# Mutating a minibinder against a GlmZ-inactivating NTPase

The target was a GlmZ-inactivating NTPase from Botryosphaeriaceae, possibly one domain of it: MSRAASPQDNVPRYTLCLVSHSNSPPLRPEPAFQFDLHSVPNPPRAMRQAMTGKHRDLQTALLQDTAFCAELNRAYGIIKAAMTEFELSRRRPPPHRPTAPSTTEQDPDVLLVGCFCSKGKHRSPAFVESLVETEEWPSTWHVKAIHRELDDVTDKDNHYE

The starting design was a 76-residue minibinder: SPEELFREFMKMFKEAKELYEEVTDPKLKKEIKFVIGQFEQNKKIFERFTSEIILSAVLELMRGALEMVQEKAAAL

In silico complex, binder last:
């Protein structure tokens, strides 16, 4: 009774869910980490009127800003440390018998991170897109971007409000 | 221990605030103020987490940021 492992057996165990949002309302459920982008300068008004943080040209403009890049570096370092903590806490052998039934409805294998600015249209979506594209995340993690104020409401993905 | 990590974090935070008051170069002063803002955000992580892995990473990030502005100030 032997079975060769398929190439697809290396499915990521964990999900990093990066959500861009406006300052209000707060993200629900409460994220593990939040990154406040109010101290990052807005891009020029002409760009803000023509495009959102999902547009490459606006992302490129923000990547020229030292505050934006410093905050990216900070977020990357903190999230990587949290990923390490997640993996270590999940490597312990499970008890032979559950000690208590779980009543939580949140997925314990999801790390939720909120990134916000005033309107949720420019700085925070650009920040999330840049995080997704910055450096290779560990292969044990699926990285997912959600833009609360920008994504289509045609009910495709899970909701974080 | 988380308490020792927090104590070191707050010591560095104080050093950043003191450097801000000493520096007169407008560009560097603005960079230090940004670092102070990062300290303020990261303090919230110490309030919510006890993981030494996470807290040590925060401390090392902030040590690097503080050292960078201290080196620039010394070069003036």

The site on the target combined a strand and its flanking loops, from Glu30 to Val40, with a helical face from Ala67 to Leu88. Target Phe33, Ile78 and Ala81 formed a nonpolar patch, with charged residues around it. The binder presented helix 2, helix 3 and the loop between them.

All structures and mutation effects here were computed, not measured. Each round was compared with the baseline, the best design up to that point. Residues belong to the binder unless marked as the target's.

## The binder's loop and its flanks

Round 1 tried Ser51Thr, and predicted binding went sharply down. Ser51, in the loop, had hydrogen-bonded to target Glu85. Threonine still touched the glutamate but lost the bond, and Leu61 lost contact with target Arg74. The extra methyl group may have kept the hydroxyl from lining up.

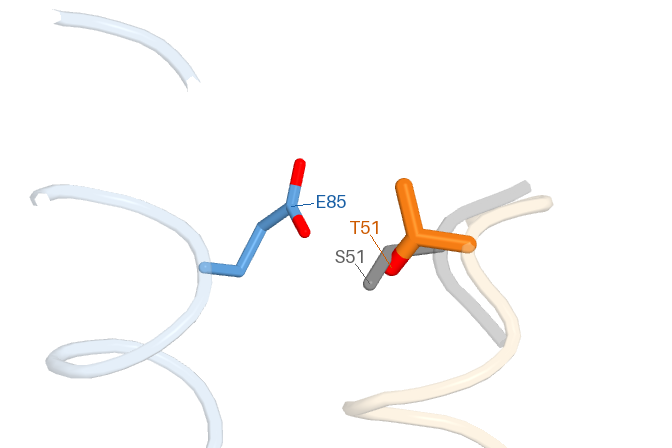
Ser51Thr beside target Glu85, with the old side chain gray, the new one orange and the target blue. Only one of the repeated predictions is pictured each time, with dashes for its possible hydrogen bonds; the discussion ignores those that don't recur across predictions.

Round 2 paired Arg48Gly with Ile53Val, which greatly weakened the modelled interaction. Arg48, ending helix 2, had formed a salt bridge with target Glu30 and hydrogen bonds to the backbone of target Pro31 and Ala32. Ile53, on helix 3, had rested against target Ala81 and Thr84. Both mutations removed side-chain atoms, but the variant could not be placed reliably, and neither can be blamed alone.

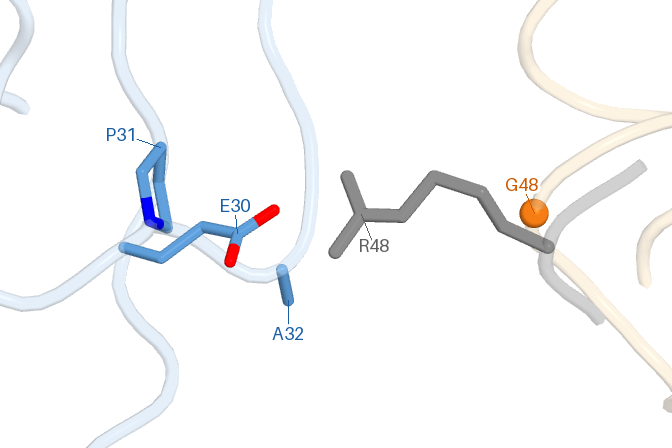
Arg48Gly with target Glu30, Pro31 and Ala32.

Round 3, Arg48Gln, left predicted affinity below the baseline. Shorter and uncharged, glutamine kept none of arginine's contacts, suggesting that reach and positive charge mattered near target Glu30. Gln38 also came off target Arg74, and Gln41 lost its hydrogen bonds to target Asp36 and Arg74.

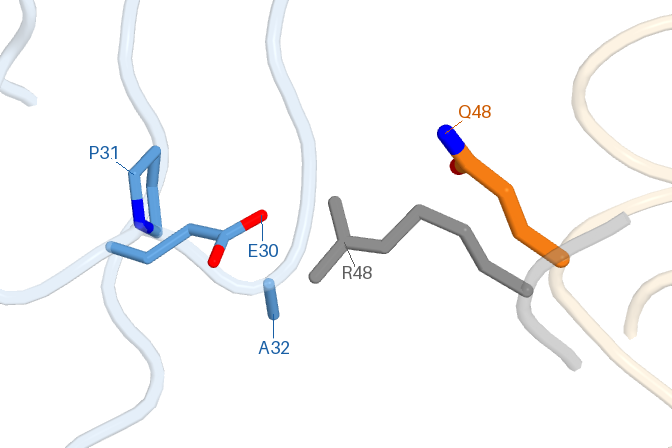
Arg48Gln with target Glu30, Pro31 and Ala32.

In round 4, the consequence of Ser51Asn was much weaker predicted binding. Asparagine can donate hydrogen bonds, but its larger amide may not have fitted where serine met target Glu85. No dependable binding arrangement emerged to check that idea.

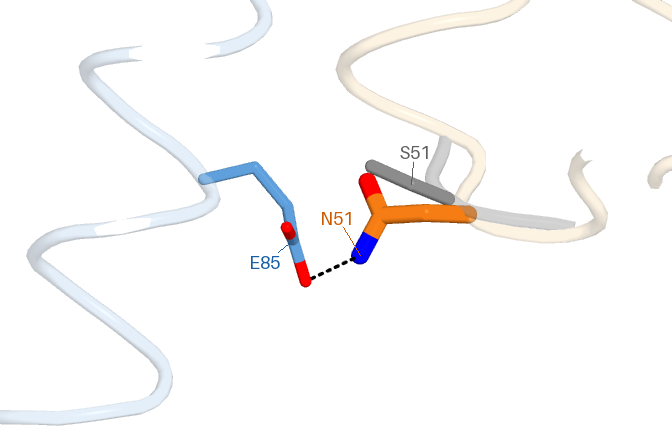
Ser51Asn with target Glu85.

For round 5, Arg48Asp with Phe49Trp, the call was a steep drop in computed binding. Phe49, in the loop, had lain against target Ala32 and Phe33. Aspartate could have repelled target Glu30, and tryptophan could have crowded the loop, but the complex was too uncertain to tell.

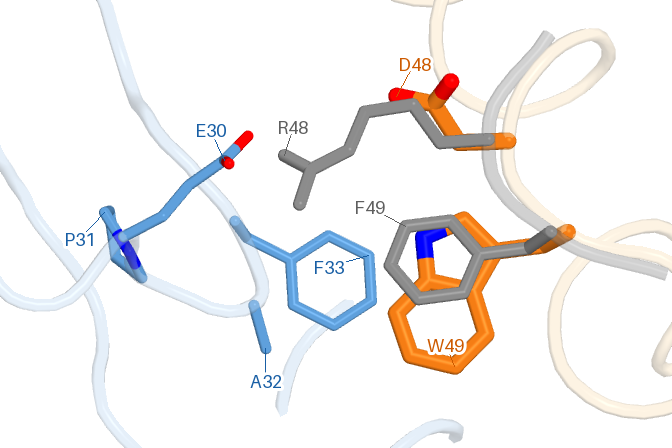
Arg48Asp and Phe49Trp with target Glu30, Pro31, Ala32 and Phe33.

Round 6 combined Phe34Glu with Phe49Ile and severely weakened the predicted interaction. Phe34, on helix 2, had covered target Ser39 and Ala67. Removing aromatic rings from both ends of the interface plausibly cost packing, though the new contacts were unresolved and the two effects inseparable.

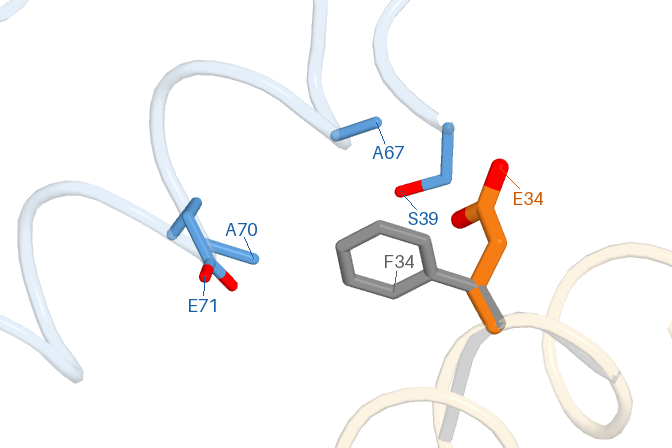
Phe34Glu, laid onto the earlier design's pose, with target Ser39, Ala67, Ala70 and Glu71.

## The periphery and helix 3

In round 7, Arg7Lys improved predicted affinity over the baseline and was carried forward. The swap kept a positive charge on helix 1, where neither residue had a lasting contact with the target. The contacts do not explain the gain.

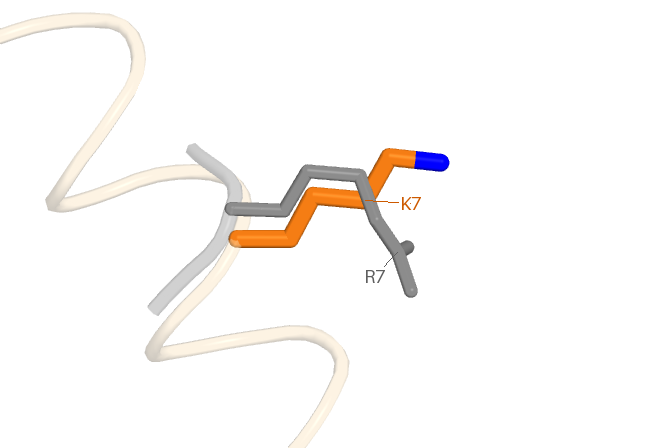
Arg7Lys, with no target residue near enough to draw.

The consequence of Ser56Lys in round 8 was weaker modelled binding. It added length and positive charge to helix 3, but neither side chain engaged the target steadily, so the cause remained unclear.

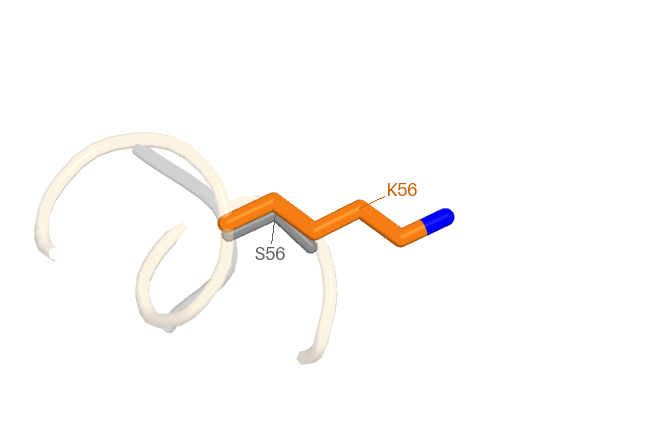
Ser56Lys, with no target residue near enough to draw.

With Ala57Phe in round 9, predicted binding went down. Ala57, on helix 3, had only grazed target Gly77 and Ala81. The ring settled against target Gly77 and Ile78, but Gln38, Ile54 and Leu61 lost contact with target Arg74, Glu85 and Gly77, respectively. Its rigid bulk may have wedged the surfaces apart.

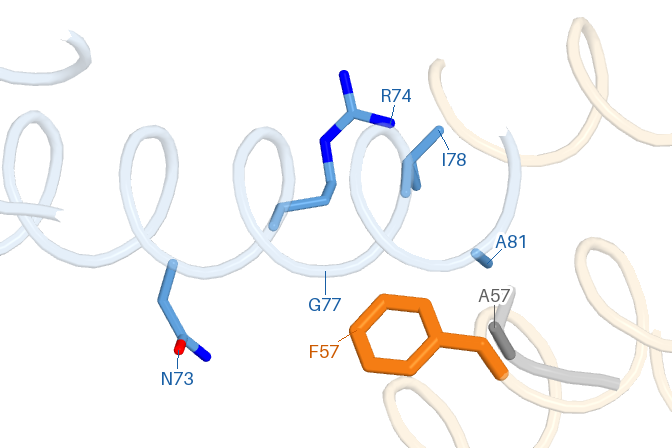
Ala57Phe with target Asn73, Arg74, Gly77, Ile78 and Ala81.

## Around target Phe33 and Ala81

Round 10 brought Phe49Met and Ser51Thr together, greatly weakening the computed interaction. Methionine did not hold Phe49's contact with target Phe33, and threonine again missed the hydrogen bond to target Glu85. Since Ser51Thr had been costly alone, methionine's share was uncertain.

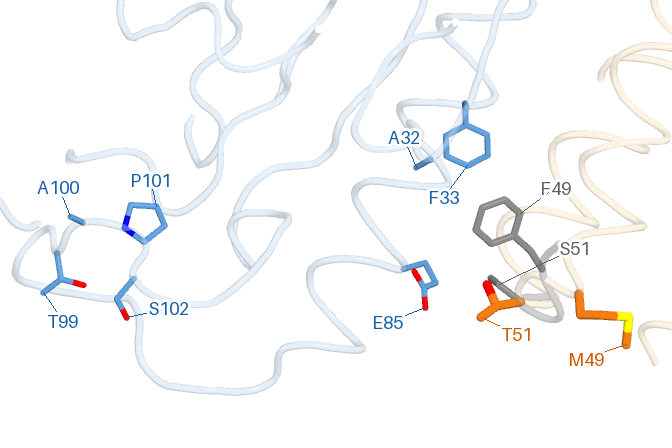
Phe49Met and Ser51Thr with target residues including Ala32, Phe33 and Glu85.

In round 11, Phe49Ala left predicted affinity far below the baseline. Cutting the side chain to a methyl removed its contact with target Phe33. As a single mutation, this was cleaner evidence that ring-to-ring packing helped anchor the loop.

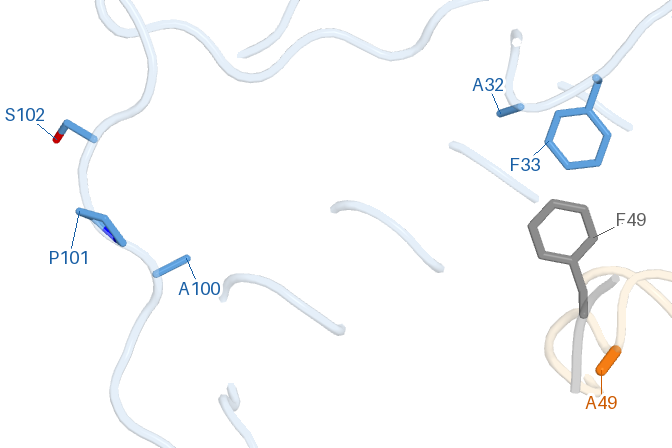
Phe49Ala with target Ala32, Phe33, Ala100, Pro101 and Ser102.

Round 12, Ala57Glu, resulted in stronger predicted binding, and it joined Arg7Lys in the baseline. Glutamate lay against target Gly77 and Ala81, which alanine had hardly reached, and Leu61 gained contact with target Ile78. No salt bridge appeared. A slim, flexible chain probably filled the space without the disruption phenylalanine had caused.

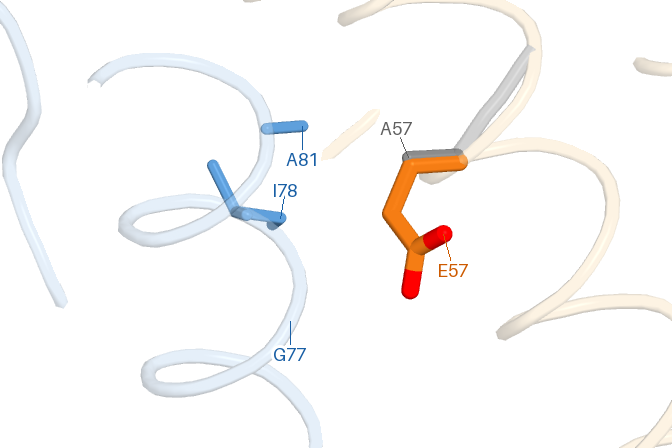
Ala57Glu with target Gly77, Ile78 and Ala81.

## The polar network at target Arg74

The call on round 13, Gln38Leu, was a large fall in modelled binding. In the baseline, this helix 2 glutamine hydrogen-bonded to target Glu71 and leaned on target Arg74. Leucine's side chain cannot hydrogen-bond and probably suited those charged neighbours poorly, although the variant had no trustworthy placement.

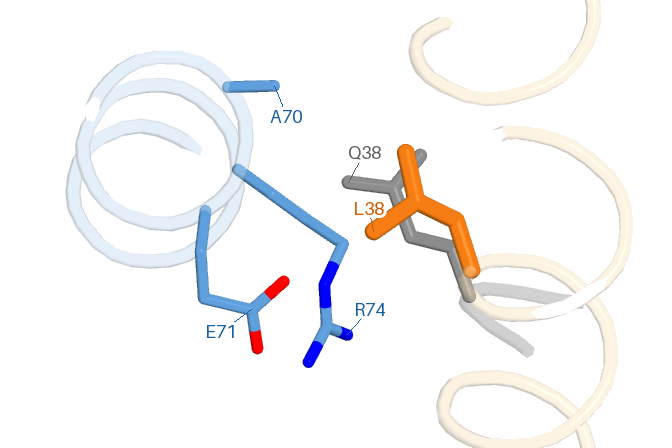
Gln38Leu with target Ala70, Glu71 and Arg74.

Round 14 tested Gln41Arg, one turn along, and it weakened the predicted interaction drastically. Gln41 had hydrogen-bonded to target Arg74 and the backbone of target Asp36. Arginine instead made a salt bridge with target Glu71, while bringing its positive charge close to target Arg74. Gln38 lost its contacts, and Phe34 came off target Ser39. Repulsion and the disrupted network apparently outweighed the new ion pair.

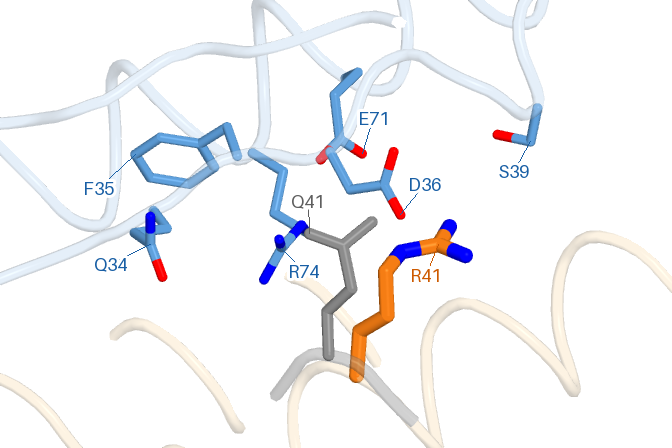
Gln41Arg with target residues including Asp36, Ser39, Glu71 and Arg74.

## Between target Glu85 and Phe33

After Ser51Ala in round 15, expected affinity stood far below the baseline. Alanine still touched target Glu85 but had no hydroxyl to bond with it, and Gln38 lost its hydrogen bond to target Glu71. Taken with threonine and asparagine, this suggested that the position needed both small size and a well-placed donor.

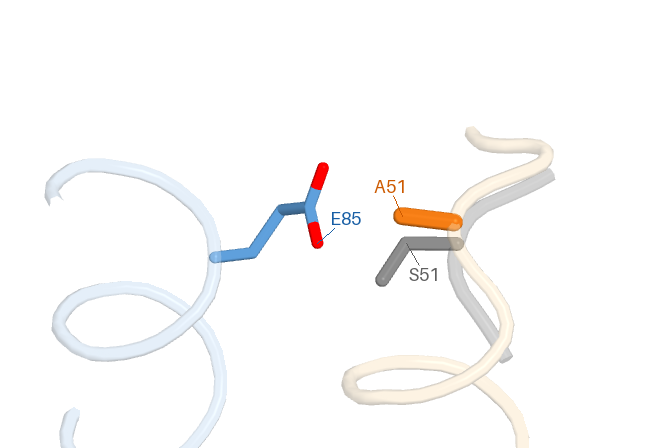
Ser51Ala with target Glu85.

The consequence of Ile54Met in round 16 was far weaker computed binding. Ile54, on helix 3, had nestled among target Phe33, Ala81, Ala82 and Glu85. Methionine is also nonpolar, so isoleucine's compact, branched shape may have been what counted. The variant gave no reliable complex to inspect.

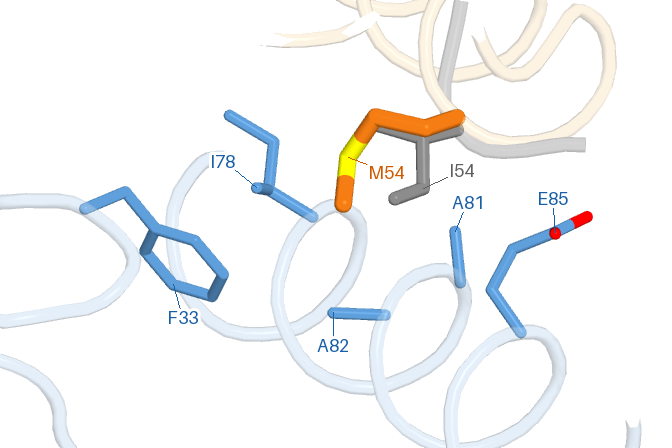
Ile54Met with target Phe33, Ile78, Ala81, Ala82 and Glu85.

Round 17 combined Phe49His with Met62Ala, and predicted binding went up, so both entered the baseline. Histidine kept a ring against target Phe33 and added a hydrogen bond to the backbone of target Ala32. On helix 3, Met62 had only brushed target Arg74, and alanine made no persistent contact. Meanwhile, Arg48 let go of target Ala32, and Asn42 stopped packing against target Arg74. Histidine's new bond is a plausible explanation, but neither mutation was tested alone.

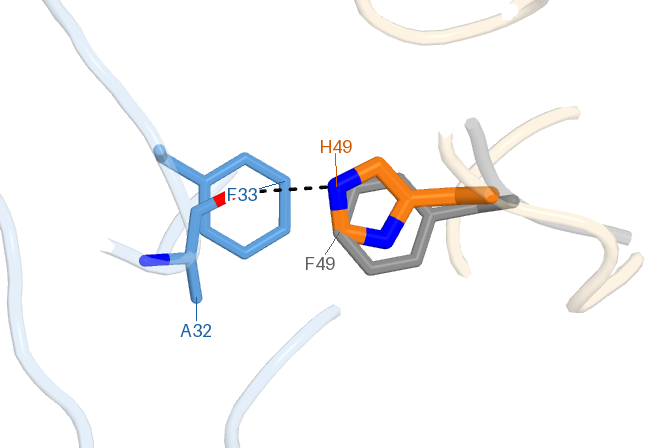
Phe49His with target Ala32 and Phe33.

## Along the target's helical face

In round 18, Phe34Val with Leu61Glu diminished predicted affinity relative to the baseline. Valine still reached target Ala67 but not target Ser39. Leu61, on helix 3, had covered target Arg74, Gly77 and Ile78, whereas glutamate only skimmed the surface and formed no salt bridge. Gln41 gained a hydrogen bond to target Glu71, but lost packing at either mutated position probably mattered more.

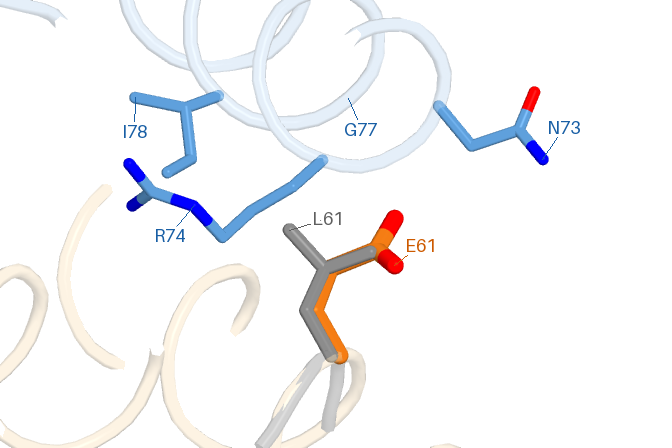
Leu61Glu with target Asn73, Arg74, Gly77 and Ile78.

## The whole interface

The best design carried Arg7Lys, Phe49His, Ala57Glu and Met62Ala. Its interface was modelled with confidence, and its predicted binding was far stronger than the starting design's.

Its sequence was: SPEELFKEFMKMFKEAKELYEEVTDPKLKKEIKFVIGQFEQNKKIFERHTSEIILSEVLELARGALEMVQEKAAAL

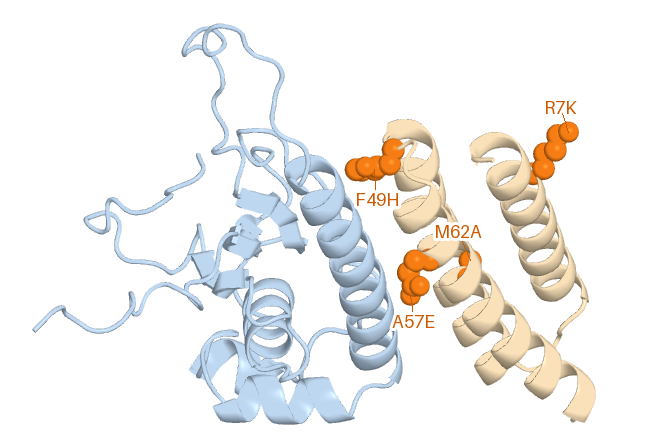
The final complex, with the target pale blue, the binder pale orange and the side chains changed from the start as orange spheres.

Against this target, the predictions favored a nonpolar centre ringed by precisely placed polar groups. Ile45, Ile53, Ile54, Val58 and Leu61 covered the patch around target Phe33, Ile78 and Ala81, with Phe34 farther along at target Ala67. Of these, only Ile54 was tested alone, and its branched shape was preferred to methionine. The favored polar groups were glutamines at 38 and 41 for the network around target Arg74, arginine at 48 for target Glu30, and serine at 51 for target Glu85. Position 49 did best with a modest aromatic ring, and position 57 with flexible glutamate.

The predictions argued against a bulky ring at 57, arginine at 41 beside target Arg74, and trimming away the ring at 49. They also disfavored giving up the hydrogen bond at 38 or 51, even through a swap as mild as serine to threonine.